# Designing a nanobody against replication factor A protein 3

A phenylalanine sits between two glycines on a strand of the target, replication factor A protein 3 from Chlorellaceae. Around it lies the site explored here, a patchwork of greasy and charged side chains. All structures and outcomes below are computed, and none has been tested at the bench.

Target sequence: MQGINISAPAPRVNFELLGQHIGKRVRLVGKVEGVQGNSLQLRAADDGIVTVALRGAAPSDLFIEVEGTVDSPTALREESSTGFGSNFDMANYNELCKLSHGEFRPLFV

Starting nanobody: EVQLVESGGGLVQAGDSLRLSCTASGRLFMLFTYAWFRQAPGKEREFVSVIILLIKREDYADSVRGRFSISADSAKNTVYLQMNSLKPEDTAVYYCAVRLFNDDYNLPREEEYHHWGQGTQVTVSS

Predicted structure:
Amino acid sequence: MQGINISAPAPRVNFELLGQHIGKRVRLVGKVEGVQGNSLQLRAADDGIVTVALRGAAPSDLFIEVEGTVDSPTALREESSTGFGSNFDMANYNELCKLSHGEFRPLFV
Amino acid sequence: EVQLVESGGGLVQAGDSLRLSCTASGRLFMLFTYAWFRQAPGKEREFVSVIILLIKREDYADSVRGRFSISADSAKNTVYLQMNSLKPEDTAVYYCAVRLFNDDYNLPREEEYHHWGQGTQVTVSS
Repeated sequence: MQGINISAPAPRVNFELLGQHIGKRVRLVGKVEGVQGNSLQLRAADDGIVTVALRGAAPSDLFIEVEGTVDSPTALREESSTGFGSNFDMANYNELCKLSHGEFRPLFV
Repeated sequence: EVQLVESGGGLVQAGDSLRLSCTASGRLFMLFTYAWFRQAPGKEREFVSVIILLIKREDYADSVRGRFSISADSAKNTVYLQMNSLKPEDTAVYYCAVRLFNDDYNLPREEEYHHWGQGTQVTVSS
């Protein structure tokens, strides 16, 4: 078996939660607003703009999930990403983020 | 708190169809990943199908692919498993299980599901 990573999955966050995770890995879903060089602007589920330092090629999907390390309350360094296509329910995703850091947190870690 | 209630099981003949229902209580219906598992007598529980409602993704065990389909009706907080072309080897207790949308791998692993229904019996005779 390839080296098993038994670490818990990185928590899912929205913009307002980002600053609580500085230096830690998170998963963030957002709508692509623009790309300039290696810098990607994502609109998070609660409408905050997160600047993502891309590891490689710019994404082709309108909605993506980025997993990476939080550099600041507004910046995330990409380690991997997954495309979610052109339609995604950001309102329900924001609710998931809120619940995962509240009463249902034991189910997420 | 999540409660899951399965229904729709029964005794049928090979080649018949059945539709199982899994109704979830609570306001978080769209945030869950729903899976069907089944357990035949004397065997380990095995994965059947999964749906991730937020990203509209579904998957199936190879043994049922093309015969079973999973769907959801959010107005009724219900996930369905449509089982067509049933075979005697489909005889089992079928369980609905949920996990929160946390990641999208290890979906067939029953250890990743936190809430389970009571099960509904499906019996397919020759």

Numbering is sequential along each chain, with no antibody scheme. Each trial alters the template, meaning the best design so far, and swaps are always in the binder.

## Trial 1: D to S at position 103

After this swap, how well does the nanobody bind? Probably far better than before, according to the prediction.

The starting design has no reliable placement on the target. With S103 in CDR3 it finds one, and the serine hydrogen-bonds to target E65 and rests against F84. An aspartate would bring a negative charge up to that glutamate, so relief from repulsion is a likely explanation. This variant becomes the template.

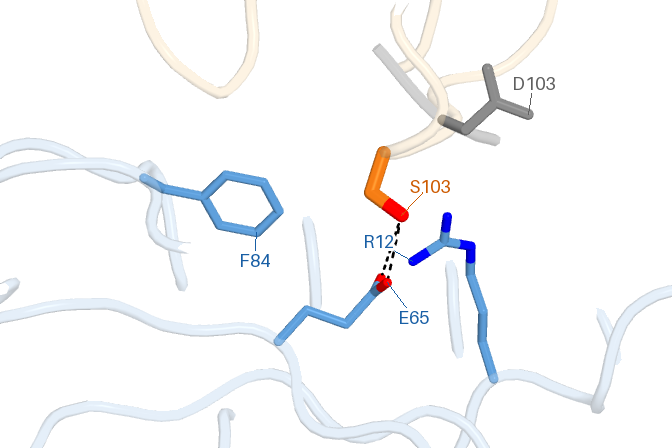
D to S at position 103, with the old binder laid onto the new pose, the old side chain gray, the new one orange, and target R12, E65 and F84 blue. Dashes in these pictures mark polar contacts in a single prediction; the text counts only contacts that most of the models share.

## Trial 2: L to Y at position 31

How does this swap alter the interaction with the target? The predicted interaction is diminished.

In CDR1, L31 lies against the target's helical N92 and L96. Tyrosine keeps both, reaches L99 and hydrogen-bonds to N92. However, binder M30 and L54 lose touch with N92, and L54 gives up its backbone hydrogen bond to target D89. The tyrosine may unsettle its neighbors at a cost that new contacts elsewhere do not repay. L31 stays.

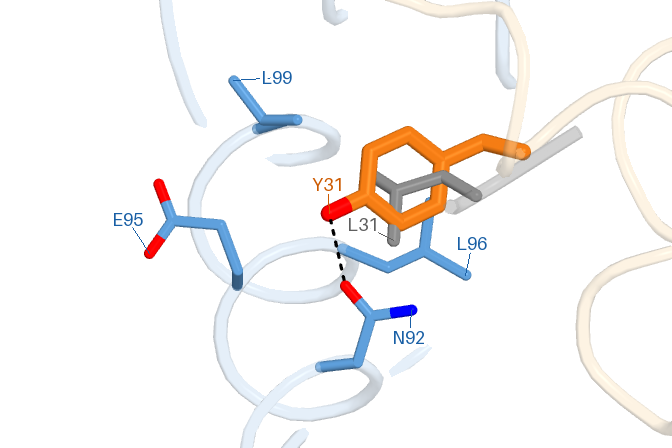
L to Y at position 31, beside target N92, E95, L96 and L99.

## Trial 3: L to F at position 28, L to I at position 100

Can this variant out-bind the template? Yes, it is predicted to.

L28 in CDR1 only grazes target L99 and L107, whereas F28 settles against L99 and F108. In CDR3, I100 keeps target F108 and trades L107 for L96. Both plausibly fit this hydrophobic patch more snugly, though their shares of the gain cannot be separated. Both swaps enter the template.

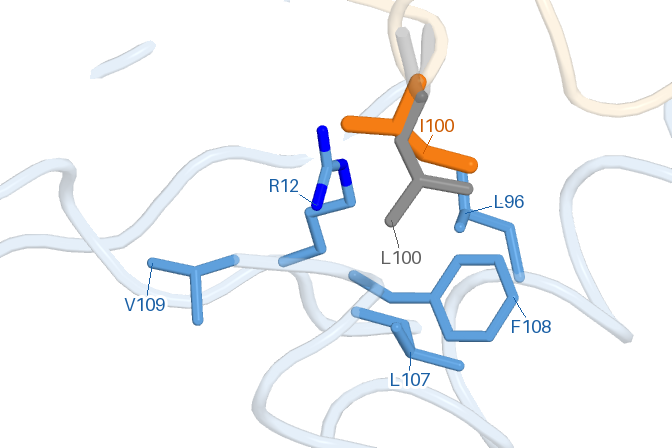
L to I at position 100, among target R12, L96, L107, F108 and V109.

## Trial 4: L to F at position 31, S to A at position 103

Is a colleague right that this variant binds more poorly than the template? No, predicted binding is comparable.

F31 extends the leucine's contacts to target E95 and L99, while binder I100 and F101 slip off target L96. A103 still nestles against target T82 and F84 but cannot hydrogen-bond to E65. Gains and losses may cancel, and that bond appears dispensable in this combination. The template is unchanged.

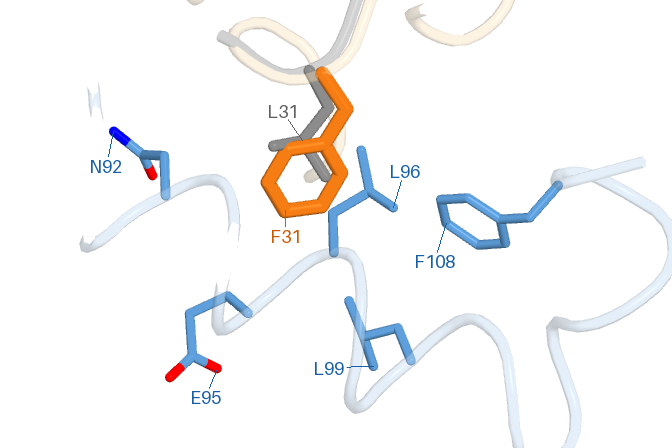
L to F at position 31, near target N92, E95, L96, L99 and F108.

## Trial 5: F to Y at position 28, F to W at position 101, P to Y at position 108

With these swaps, how well does the nanobody bind? Much less well than before, the modelling suggests.

F101 in CDR3 sits among target F84, F88, Y93 and L96, with its backbone hydrogen-bonded to R12. W101 keeps those neighbors but loses the bond. Y28 loses target F108, and binder position 108 makes no lasting contact either way. New polar links to target R12 and R27 do not compensate. Tryptophan may crowd the site, but no swap is isolated, and none is kept.

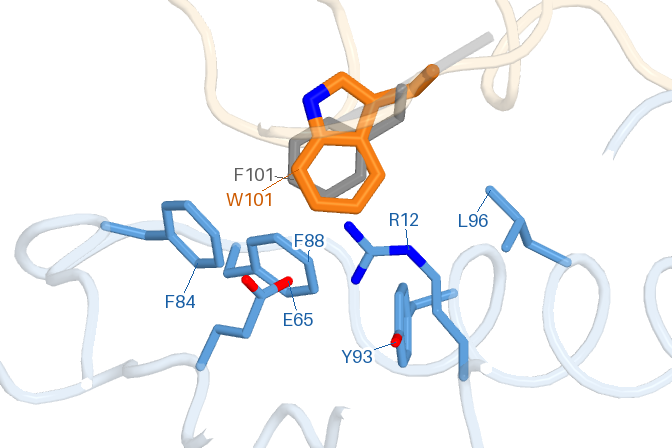
F to W at position 101, amid target R12, F84, F88, Y93 and L96.

## Trial 6: F to G at position 28, L to R at position 31, S to T at position 103

What do these swaps do to the interaction? It is predicted to be greatly diminished, with no dependable pose left.

Glycine removes the ring that meets target L99 and F108, arginine brings charge beside L96, and threonine adds a methyl group near E65 and F84. Any of these could contribute, and the template stands.

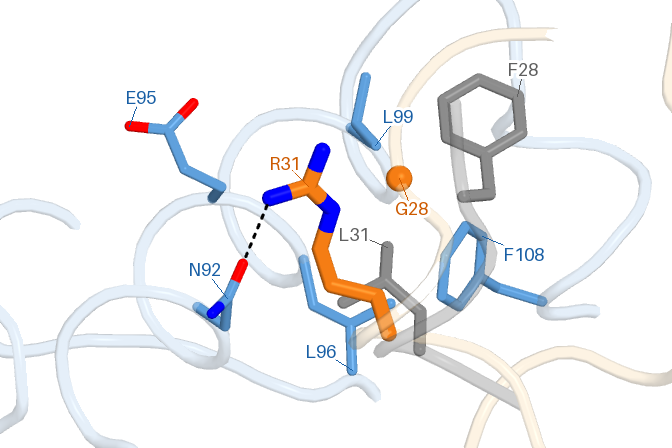
L to R at position 31 and F to G at position 28, with target N92, L96, L99 and F108.

## Trial 7: I to E at position 55, N to S at position 102

Can this pair of swaps beat the template? No, predicted binding falls far short.

I55 in CDR2 leans on target F84 and F88, but E55 retains only F84. The pose shifts, and binder R57 loses its hydrogen bond to the target's F84 backbone. Position 102 only brushes target R12 and R27 with either side chain, so a carboxylate against aromatic rings is the likelier culprit. Neither swap is adopted.

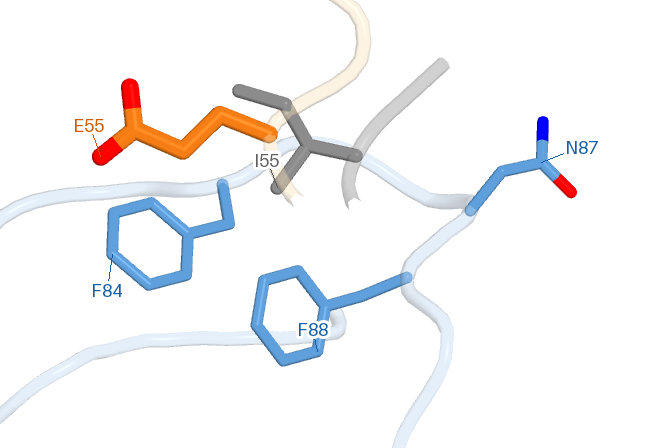
I to E at position 55, next to target F84, N87 and F88.

## Trial 8: L to I at position 54, F to L at position 101, Y to T at position 105

A colleague expects weaker binding from this variant; does the prediction agree? Yes, and by a wide margin.

L54 in CDR2 contacts target F88, D89 and N92 and pairs backbones with D89. In a shifted pose, I54 touches only F84 and F88. L101 keeps its bond to target R12 and its contact with F84 but lets go of F88, Y93 and L96, while T105 leaves T82 and G83. The damage is too widespread to assign, and the template stays.

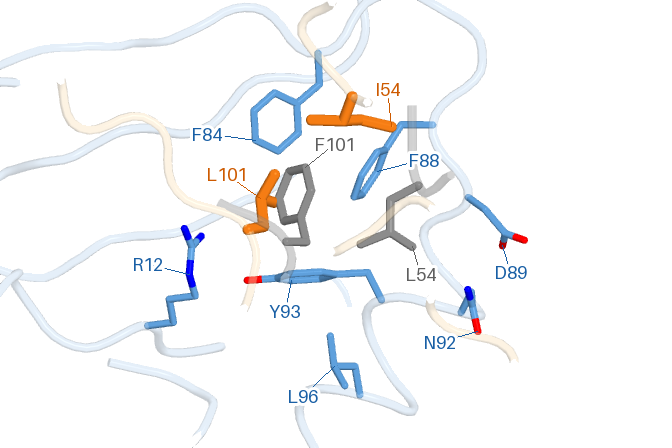
F to L at position 101 and L to I at position 54, with target F84, F88, D89, N92, Y93 and L96.

## Trial 9: L to W at position 31, L to I at position 54, S to G at position 103

After these swaps, how well does the design bind? Probably far less well, since the prediction cannot place it with confidence.

Tryptophan may be too bulky against the target's helix, isoleucine may disturb the backbone pairing with D89, and glycine has no side chain to offer E65. With no pose to inspect, these remain guesses. All are dropped.

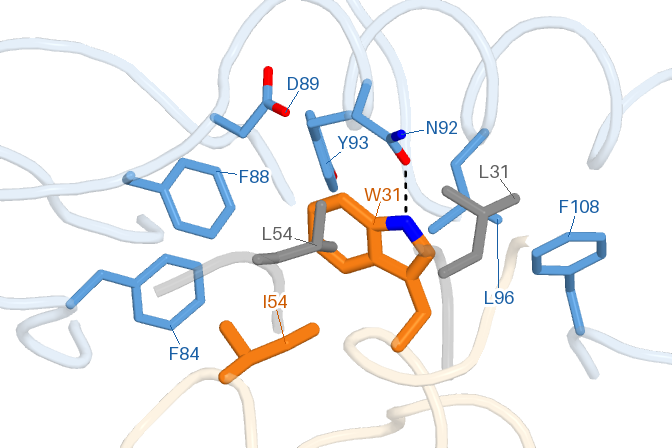
L to W at position 31 and L to I at position 54, near target F88, D89, N92, L96 and F108.

## Trial 10: F to Y at position 101

How does this swap change the interaction? The computed interaction is sharply diminished, and no reliable pose remains.

The only addition is a hydroxyl, on the ring surrounded by target F84, F88, Y93 and L96. That hydrophobic cluster probably offers it neither room nor a good hydrogen-bonding partner. F101 is retained.

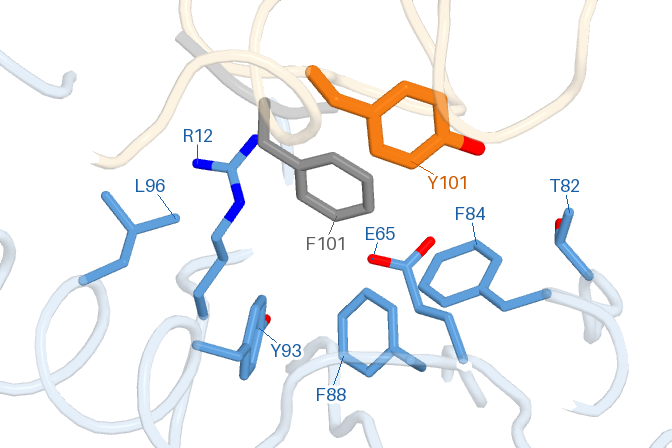
F to Y at position 101, among target F84, F88, Y93 and L96.

## Trial 11: R to M at position 57, F to I at position 101, Y to M at position 105

Can this variant bind more tightly than the template? No, it is predicted to fall well short and has no settled placement.

Methionine cannot replace the side-chain hydrogen bonds from R57 and Y105 to the target's backbone at F84 and G83. Isoleucine also removes the ring at 101, a position already shown to be sensitive. The effects cannot be untangled, and nothing carries forward.

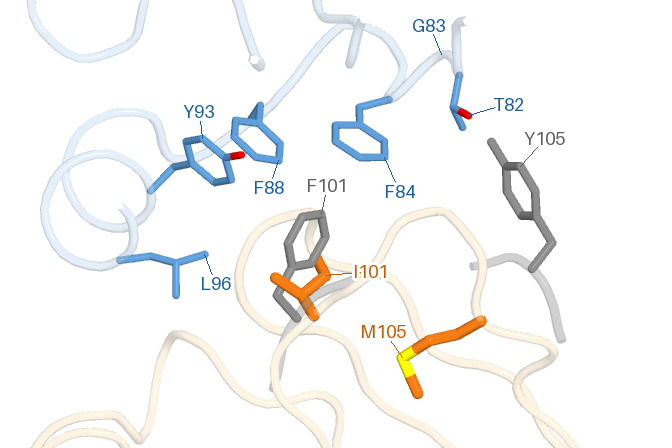
F to I at position 101 and Y to M at position 105, with target T82, G83, F84, F88, Y93 and L96.

## Trial 12: Y to L at position 105

Is it true, as a colleague thinks, that this swap weakens binding? No, the two designs are expected to bind similarly.

Y105 in CDR3 rests on target T82 and hydrogen-bonds to the backbone of G83, while leucine merely skims T82. Those tyrosine contacts therefore seem to add little. The template keeps Y105.

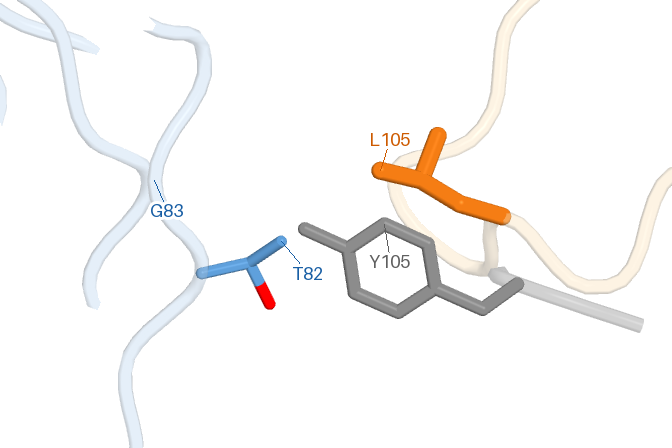
Y to L at position 105, beside target T82 and G83.

## Trial 13: F to W at position 28, N to Q at position 102, H to D at position 114

How well does the nanobody bind after these swaps? Probably better than before, going by the prediction.

W28 keeps target L99 and F108 and also reaches F104. Q102, one carbon longer than asparagine, turns a glancing approach into hydrogen bonds with target R12, R27 and the backbone of V109. Position 114 has no stable target contact before or after. Greater reach at 28 and 102 plausibly explains the gain, though neither is tested alone. All three swaps join the template.

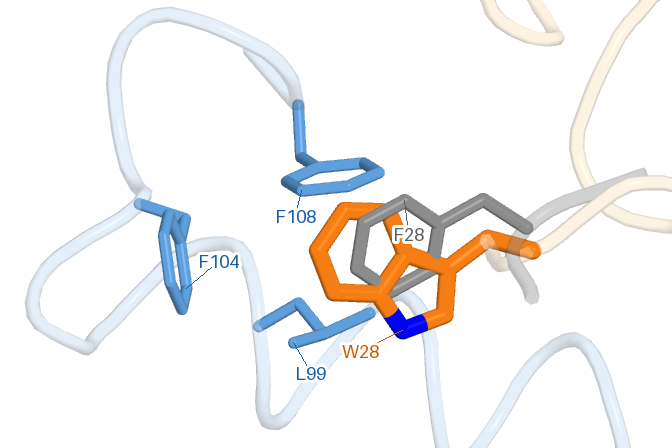
F to W at position 28, against target L99, F104 and F108.

## Trial 14: F to Y at position 32, I to E at position 55, Y to R at position 105

How do these swaps affect the interaction? It is greatly diminished in the prediction, which yields no trustworthy pose.

F32 in CDR1 only grazes target F108, and Y105 lies on T82 and F84. E55 again replaces the hydrophobic partner of target F84 and F88 with a charge. That makes it a suspect, without clearing the other swaps. The template holds.

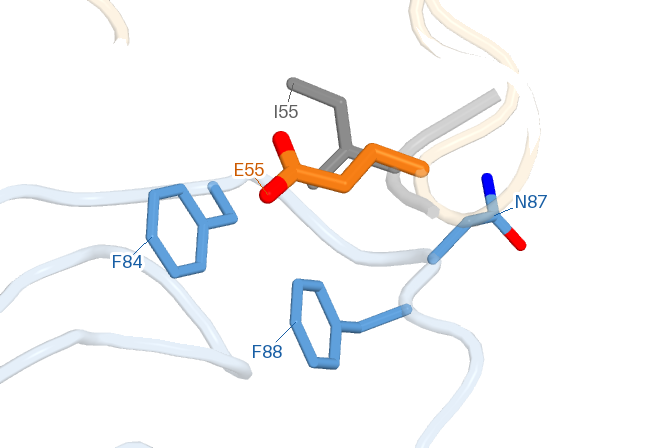
I to E at position 55, laid onto the earlier design's pose, with target F84, N87 and F88.

## Trial 15: I to N at position 55

Can this variant outdo the template? No, its predicted binding falls far short, and it cannot be placed reliably.

Asparagine is uncharged and close to isoleucine in size, yet this swap alone undoes the pose. Together with the glutamate variants, this suggests that target F84 and F88 need a nonpolar partner here. I55 stays.

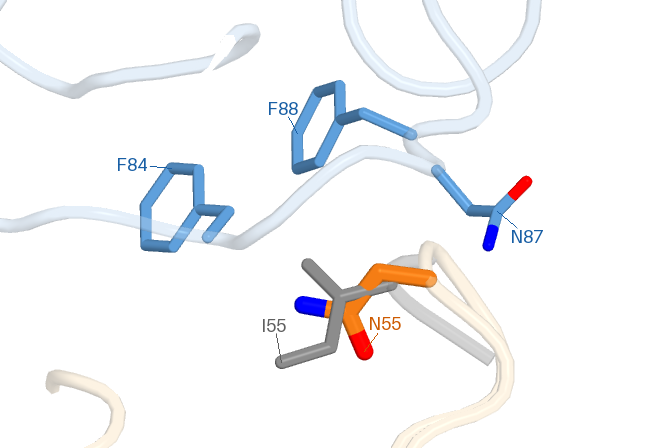
I to N at position 55, laid onto the earlier design's pose, with target F84, N87 and F88.

## Trial 16: L to G at position 31, F to V at position 32, Y to L at position 105

Would a colleague be right to expect poorer binding here? Yes, the prediction is much poorer, with no convincing pose.

Glycine strips away the side chain that meets target N92, L96 and F108, and valine shrinks its neighbor. Since L105 was tolerated in an earlier template, the CDR1 swaps are the likelier cause. None is retained.

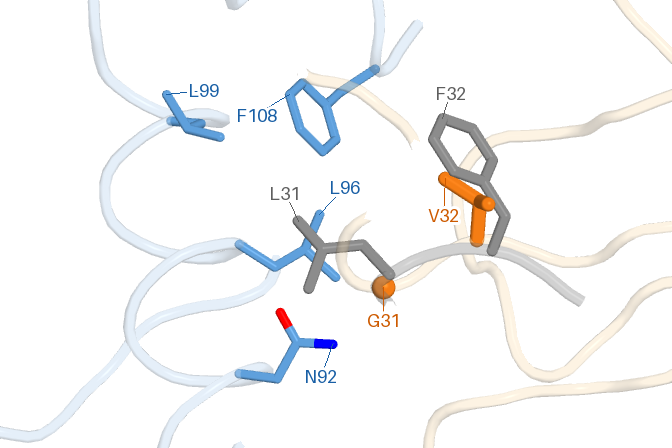
L to G at position 31 and F to V at position 32, near target N92, L96, L99 and F108.

## Trial 17: L to V at position 54

After this swap, how well does the nanobody bind? Probably far less well, as the modelled complex loses its defined pose.

Valine is still hydrophobic, but it is shorter and branches next to the backbone. It may fail to span target F88 and N92, or hinder the backbone hydrogen bond to D89. Isoleucine branches the same way and also appears only in much poorer variants. L54 remains.

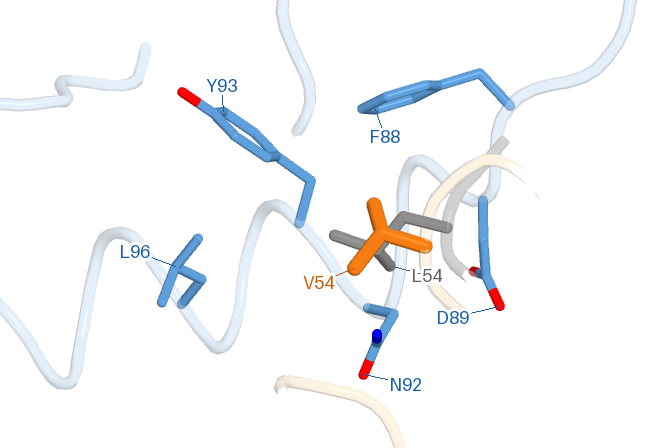
L to V at position 54, with target F88, D89, N92, Y93 and L96.

## What the target wants

The best design comes from trial 13 and is predicted to bind far better than the start. It carries the new residues W28, I100, Q102, S103 and D114.

Final nanobody: EVQLVESGGGLVQAGDSLRLSCTASGRWFMLFTYAWFRQAPGKEREFVSVIILLIKREDYADSVRGRFSISADSAKNTVYLQMNSLKPEDTAVYYCAVRIFQSDYNLPREEEYDHWGQGTQVTVSS

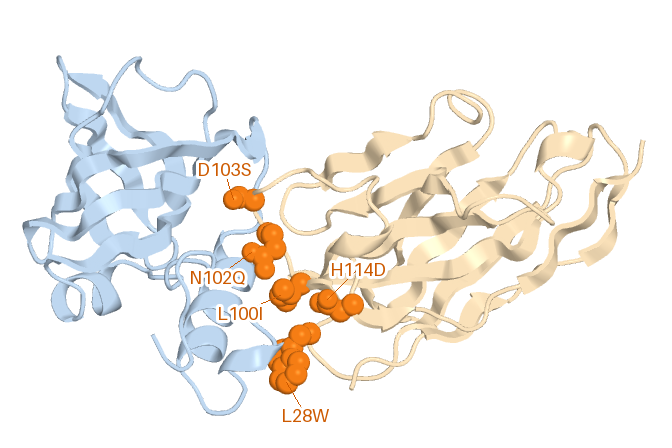
The final complex, with the target pale blue, the binder pale orange, and side chains that differ from the start as orange spheres.

The predictions favor a hydrophobic core around target F84 and F88, built from phenylalanine at binder position 101, isoleucine at 55 and leucine at 54, whose backbone pairs with target D89. Along the target's L96, L99, F104 and F108, they favor a large aromatic at 28, leucine at 31 and isoleucine at 100, though 28 and 100 change only alongside other swaps.

At the polar edge, the predictions favor a small, uncharged residue at 103 beside target E65, and glutamine at 102 to reach R12 and R27. Position 105 is more forgiving and accepts leucine. The swaps to avoid are aspartate at 103, tyrosine at 101 or 31, polar side chains at 55, and valine or probably isoleucine at 54.